A minibinder against an SHS2 domain-containing protein

The surface covered by this 63-residue minibinder was a patch of helix, strand and loop on an SHS2 domain-containing protein from Desulfobacterales. All structures and outcomes below are model predictions, untested by experiment.

Target sequence: MPYEVIDHTADTGIRVWAPTLPDLFAEACRALFEQITDLKQITETHAQTICVDGIDRTDLLINWLRACLLEWTANQALIQSAKIVEIRDTWLEARVFVRAFDPQKHPVFADIKAVTYHCANLSPTSDGWQGEVIFDL

Starting binder sequence: GEREEYYYRDLLFYIKAFLKEYRKYRRSRDRRDRADSIRRLYAIFRLILDAYGDYLEARAASQ

This is the structural model for those sequences.
């Protein structure tokens, strides 16, 4: 299991592992949306491009997840999966596979409000990368 | 405090997102696209207000 849920008093979050940085960003998006809904119920998606920048890799991860979450909070859309097309230290391009939220098909487990910098971390490991991100409900 | 900073950066992200959507809206000629942009602008504006409110609460708590 490439991630685990981190619980804090008023907040929740994820800890993600992956062998590469692109895989970590993709997995973080998947983990985020698994907190929101049942990904198995998301079908008939279409591709969308997301481009994001940041001041360093940790900021990039936070802004990536903010852009992904914005699909839910501003567009009532659910991301089933993501593929990082290109990633550098301070920017990335990704393709996300999204569809409109359908309340008759898609449960809402948690209505995540924001992605925060609180305890945010992204670091290399011997086997790849590890990231930690806290969500505000 | 630390939570103050988190909400401040969250606020800045949403302001940038609002401005980007506003520029898209201004260039749009299609009726459906314009309506969708207005809906998104409204949603982002509410996120700005929420982030600002959270910032003020965090600031007050840190005295």
């Amino acid at each position: 299991m490439p991630y685990e849920v981190i619980d804090h008093t008023a907040d929740t979050g994820i800890r993600v592992w992956a062998p590469t940085l692109p895989d970590l960003f993709a997995e973080a998006c998947r983990a985020l949306f698994e907190q929101i809904t049942d990904l198995k119920q998301i079908t008939e998606t279409h591709a969308q491009t997301i481009c994001v920048d940041g001041i360093d890799r940790t900021d990039l991860l936070i802004n990536w997840l903010r852009a992904c979450l914005l699909e839910w909070t501003a567009n009532q859309a659910l991301i089933q999966s993501a593929k990082i097309v290109e990633i550098r230290d301070t920017w990335l391009e990704a393709r996300v596979f999204v569809r409109a939220f359908d309340p008759q098909k898609h449960p809402v487990f948690a209505d995540i409000k924001a992605v925060t910098y609180h305890c945010a971390n992204l670091s290399p490991t011997s086997d790849g990368w590890q990231g930690e991100v806290i969500f505000d409900l | 405090g630390e939570r103050e900073e988190y909400y401040y950066r969250d606020l800045l992200f949403y302001i940038k997102a609002f401005l980007k959507e506003y520029r898209k809206y201004r260039r749009s000629r299609d009726r459906r696209d314009r309506a969708d942009s207005i809906r998104r602008l409204y949603a982002i504006f509410r996120l700005i207000l929420d982030a600002y409110g959270d910032y003020l609460e965090a600031r007050a708590a840190s005295q």

At the start, the binder's first helix lay against target N63, R66, A67, Y117 and H118, and its second helix reached target A74 and N75. Each variant was made from the running best and compared with it. Substitutions always refer to the binder.

The first variant combined R3->Y and R9->I in the first helix. R3 had no steady contact, while R9 formed a salt bridge with target D59 and packed against Y117. With these substitutions, binding was predicted to weaken, and the starting design stayed. The variant could not be placed confidently on the target. Isoleucine cannot form that salt bridge, which may have contributed.

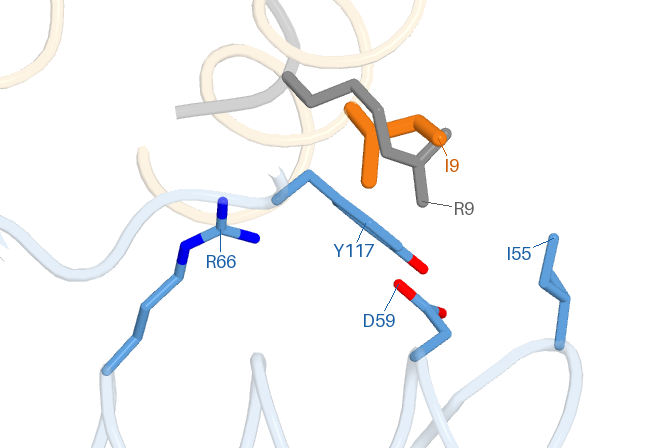
R9->I near target D59, R66 and Y117, with the old side chain gray, the new one orange and target residues blue. Throughout, dashed lines are the polar contacts of just the one model drawn; the discussion ignores those that don't recur across predictions.

Next came E2->R, at a first-helix position with no stable contact, and A43->V, where the second helix rested on target A74. The computed affinity held steady, and neither was kept. R2 also found no partner, and V43 rested on A74 as before, suggesting room for a slightly larger nonpolar group there.

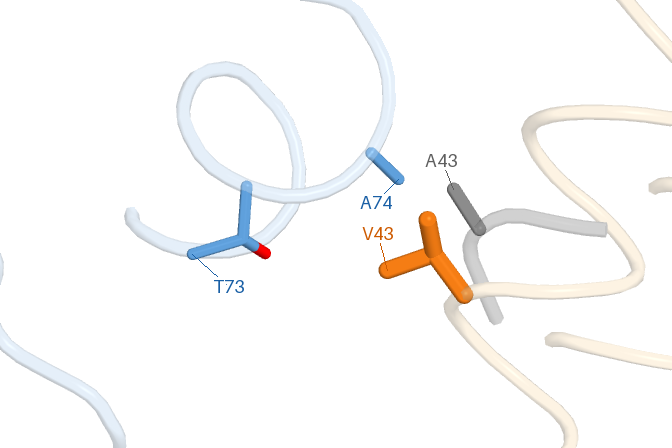
A43->V beside target T73 and A74.

Y14->L and L47->Q changed one residue in each helix. Y14 had grazed target A114, and L47 lay loosely near target L70, T73 and K113. Predicted binding under this pair improved, and it became the running best. L14 only brushed target L70, but Q47 hydrogen-bonded to target T73, including its backbone. An amide suits such polar partners and may explain the gain, though the two substitutions were not separated.

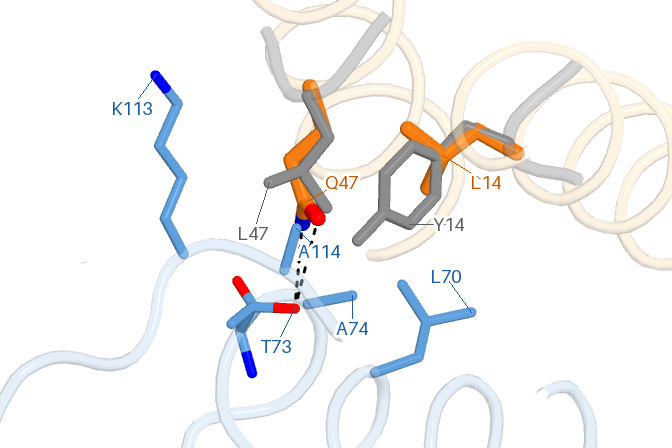
L47->Q and Y14->L among target L70, T73, K113 and A114.

The following variant carried Y6->D, D10->L and Q47->L. Y6 had packed against target T116 and H118, D10 had a salt bridge with target R66, and Q47 held its hydrogen bonds to T73. The direction of predicted binding was upward, and all three were carried forward. D6 took over the salt bridge to R66, packed against target T116 and Y117, and hydrogen-bonded to the Y117 backbone. L10 lay against R66, and the restored L47 against T73. Arginine offers both a charged tip and a hydrocarbon stem, so an acid and a leucine plausibly served it together.

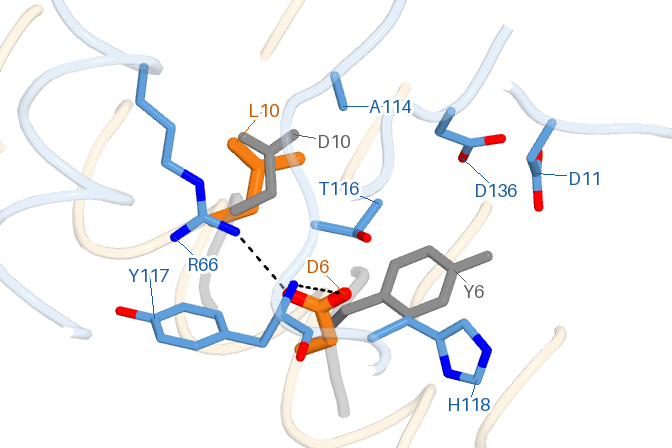
Y6->D and D10->L around target R66, T116, Y117 and H118.

D6->M and R9->D moved an acid one turn along the first helix. D6 had bridged target R66 and the Y117 backbone, and R9 packed against Y117. With both introduced, the model expected weaker binding, so they were dropped. D9 formed a salt bridge with R66, but M6 only packed against target T116. Pairing with the arginine apparently could not make up for the lost backbone hydrogen bond and Y117 packing.

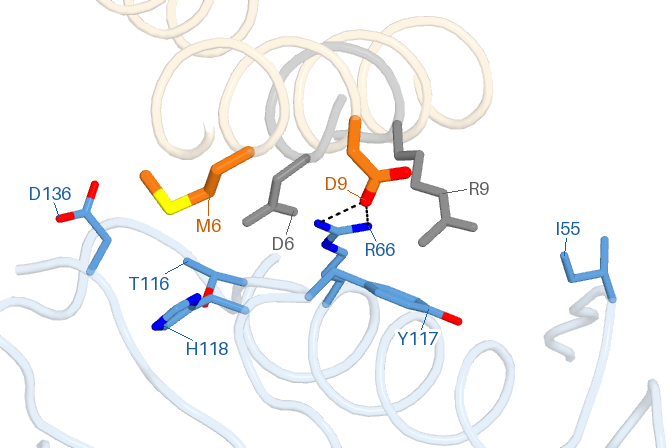
D6->M and R9->D near target R66, T116 and Y117.

L10->E replaced the leucine lying on target R66, and A17->L enlarged a first-helix residue that just reached target L70. Predicted affinity fell sharply, and the running best stood. No reliable binding position emerged, so the cause was unclear. Glutamate may have crowded the nearby D6 with like charge, or leucine may have been too bulky at position 17.

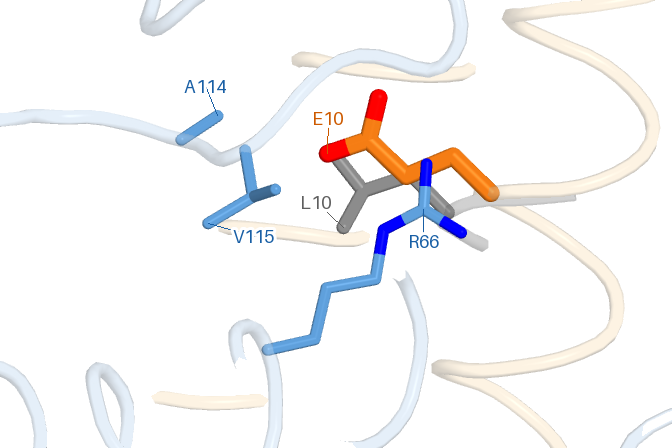
L10->E beside target R66, A114 and V115.

Another variant paired F13->W with L47->T. F13 had packed against target N63, R66 and A67, and L47 against T73. Modelled binding was impaired, and the pair was discarded. W13 kept those contacts and also reached target L70, as did binder I44, while the shorter T47 lost its hold on the target. The lost packing or an awkward fit of the larger ring could have outweighed the added contacts.

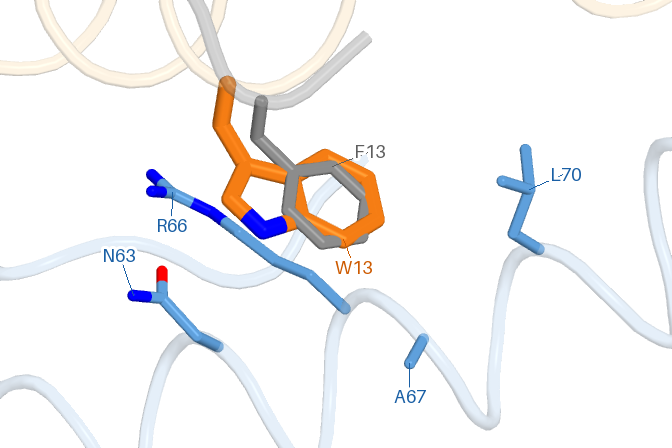
F13->W against target N63, R66, A67 and L70.

D6->L removed the acid that engaged target R66, T116 and Y117, and A17->G removed the methyl group near target L70. Predicted binding went steeply downward, and neither was retained. The model could not settle on a complex. Leucine cannot make the polar bonds of D6, and glycine tends to destabilize helices, so either could have been responsible.

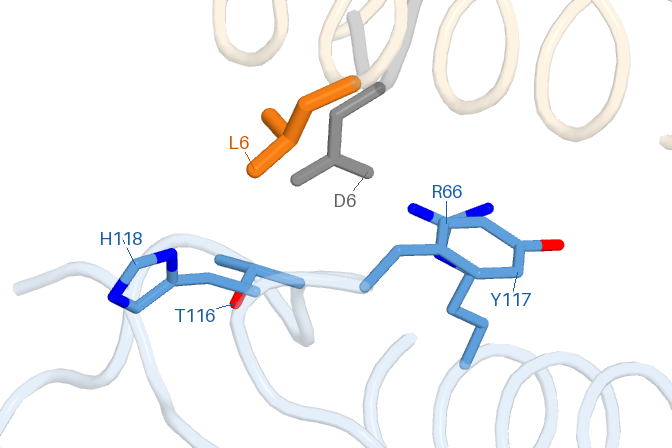
D6->L near target R66, T116, Y117 and H118.

F13->Y added a hydroxyl to the ring on target N63, R66 and A67, and came with R39->Y at a second-helix position lacking a steady contact. With these in place, binding was expected to weaken greatly, and the running best was unchanged. Y13 hydrogen-bonded to the A67 backbone but kept its packing only on R66, while Y39 skimmed target A74, N75 and Q76. The hydroxyl may have unseated the ring, though these contacts hardly explained so large a loss.

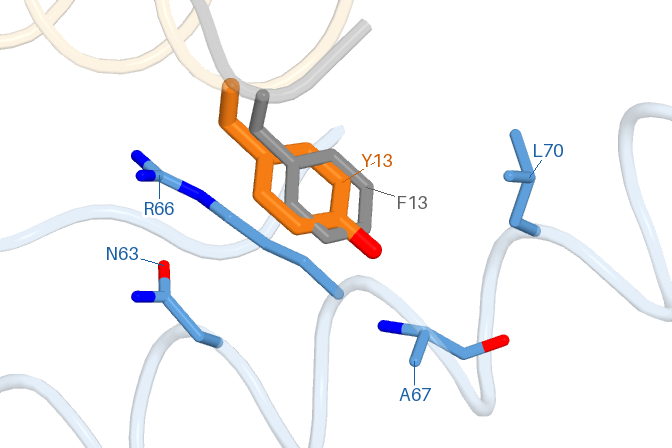
F13->Y against target N63, R66, A67 and L70.

L14->Y and R40->T followed. L14 had only brushed target L70, and R40, in the second helix, packed against target N75. The computed affinity rose, making this the running best. The restored Y14 packed against L70, binder I44 joined it there, and T40 hydrogen-bonded to N75. Better cover for the nonpolar L70 and a compact polar partner for N75 were both plausible causes. Tyrosine had been removed in an earlier gain, so its value may have depended on its neighbors.

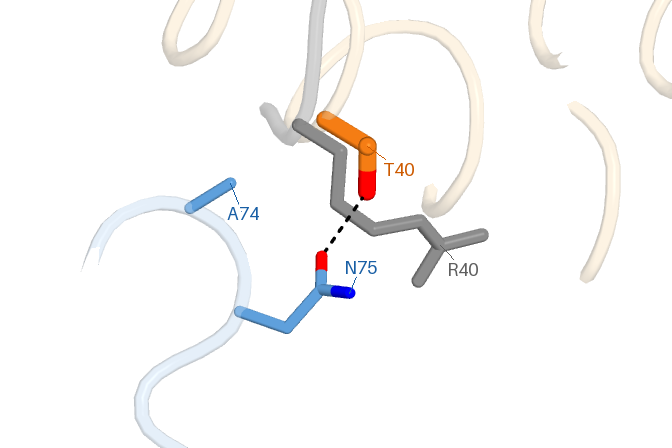
R40->T beside target A74 and N75.

L10->V, I44->F and L47->V reshaped three nonpolar residues that had rested on target R66, L70 and T73, respectively. Predicted binding under them was severely impaired, and none was kept. The variant had no dependable placement. The valines may have been too short or the phenylalanine too large, suggesting that shape mattered as well as nonpolar character.

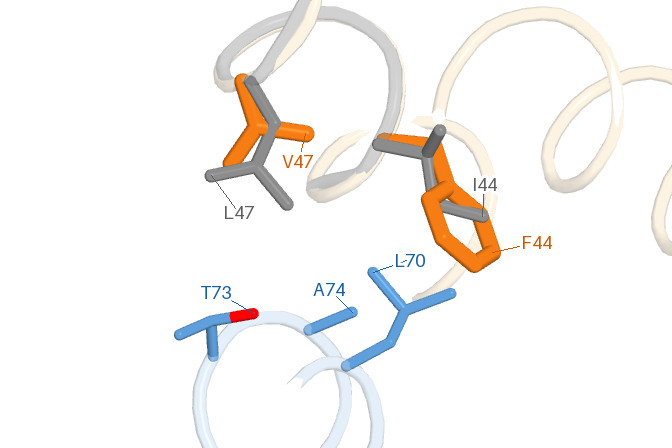
I44->F and L47->V near target L70, T73 and A74, with the variant laid onto the earlier design's pose.

L10->Q and F13->G altered two residues that packed against target R66, with F13 also touching A67. The computed direction was strongly downward, and both were set aside. Q10 still lay on R66, but G13 made no lasting contact. Losing the ring and putting a flexible glycine in the helix seemed the likelier cause, although glutamine was not tried alone.

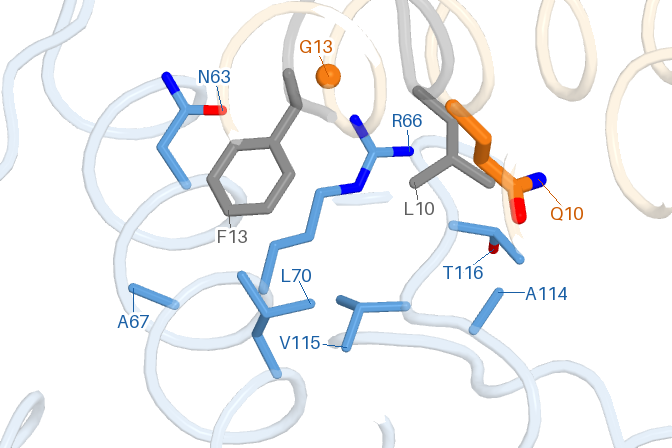
L10->Q and F13->G around target N63, R66, A67 and L70.

The next variant held F13->L, K16->I and T40->K. F13 had rested on target R66 and A67, K16 in the first helix had a salt bridge with target D53, and T40 hydrogen-bonded to target N75. With these introduced, binding was predicted to weaken greatly, so the running best remained. L13 packed against R66 and L70, I16 lost contact, and K40 merely packed against N75. Binder L10, A43 and I44 lost their packing, Y7 settled on target K113 and A114, and R3 came near the like charge of K113. This suggested that the whole binder had shifted after losing the ring and two polar links.

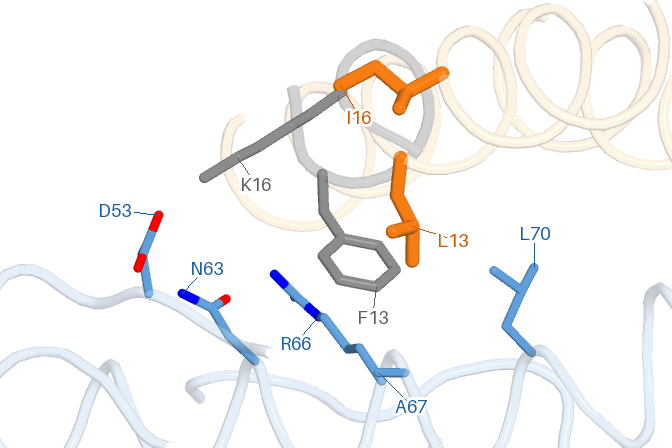
F13->L and K16->I near target D53, R66, A67 and L70.

G1->S changed the free N-terminal residue, and Y7->E replaced a first-helix tyrosine that hydrogen-bonded to target D136. Predicted affinity stayed about level, and the variant was not adopted. S1 found no partner, E7 sat near the like charge of D136, and binder L47 slipped off target T73. The contacts did not explain this tolerance, but hinted that the Y7 and L47 interactions were dispensable here.

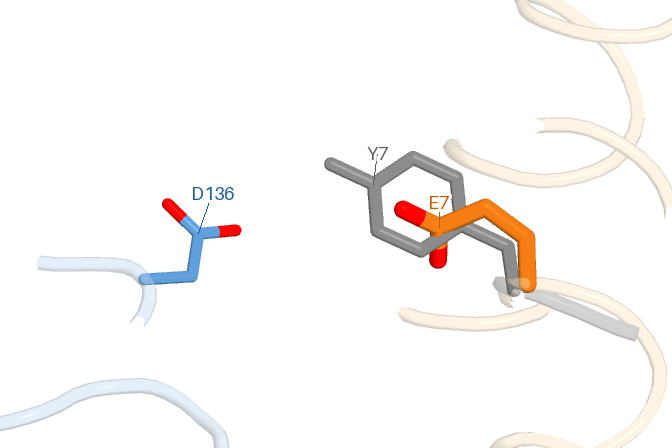
Y7->E beside target D136.

L10->F enlarged the residue on target R66, while Y14->S shrank the one on target L70. Modelled binding suffered badly, and the pair was dropped. F10 still packed against R66, but S14 lost touch with the target, and binder Y7 lost its hydrogen bond to D136. Less cover for L70 may have hurt, as may extra bulk at position 10.

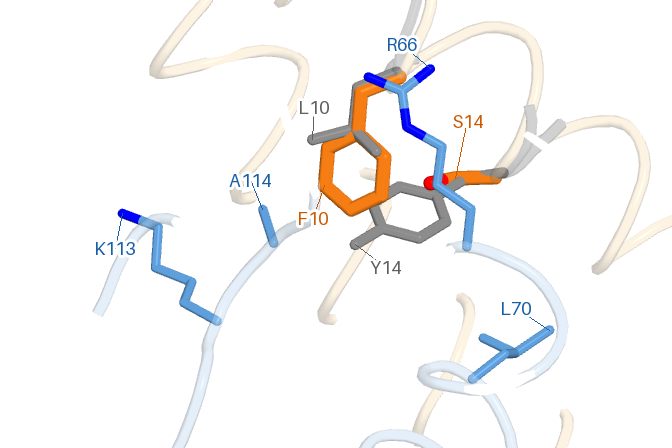
L10->F and Y14->S among target R66, L70, K113 and A114.

D6->Y restored the original tyrosine in place of the acid bonded to target R66 and the Y117 backbone, and I44->L altered the residue on target L70. Predicted binding moved far downward, and neither was carried forward. No convincing complex formed. The starting design had accommodated Y6, but with D10 paired to R66. Here neither position offered an acid, a possible cause alongside the changed branching at position 44.

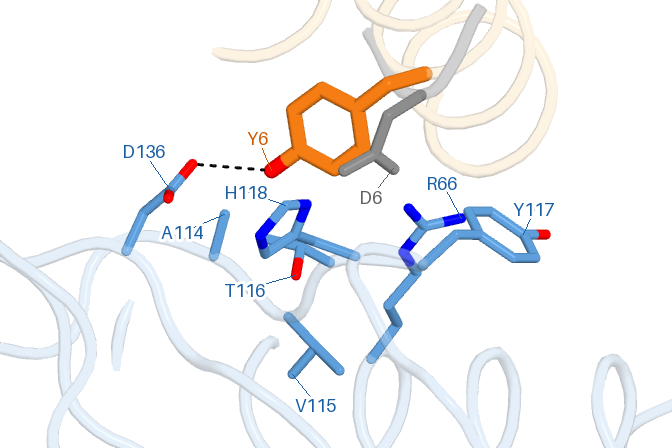
D6->Y near target R66, T116, Y117 and H118.

The overall best was the running best established by L14->Y and R40->T. Positions 14 and 47 had returned to their original residues, leaving only Y6->D, D10->L and R40->T. It was predicted to bind far better than the start, with a confidently modelled interface.

Final binder sequence: GEREEDYYRLLLFYIKAFLKEYRKYRRSRDRRDRADSIRTLYAIFRLILDAYGDYLEARAASQ

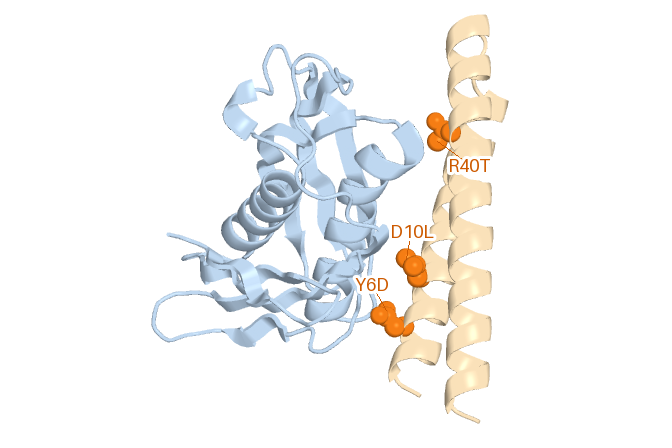
The final complex, with the target pale blue, the binder pale orange and side chains differing from the start as orange spheres.

The predictions favored a binder built around target R66, with aspartate at position 6 pairing with it and bonding to the Y117 backbone, and leucine at 10 and phenylalanine at 13 packing against it. They also favored Y14 and I44 on target L70, a small polar T40 for target N75, R9 on target Y117, and K16 opposite target D53. Alanine or valine suited position 43, and both leucine and glutamine at 47 appeared in improved designs. Because substitutions came in groups, these preferences remained inferences. The computed results argued against replacing D6, L10 or F13, reshaping A17 or I44, stripping the side chain at 14, or putting glycine in the first helix.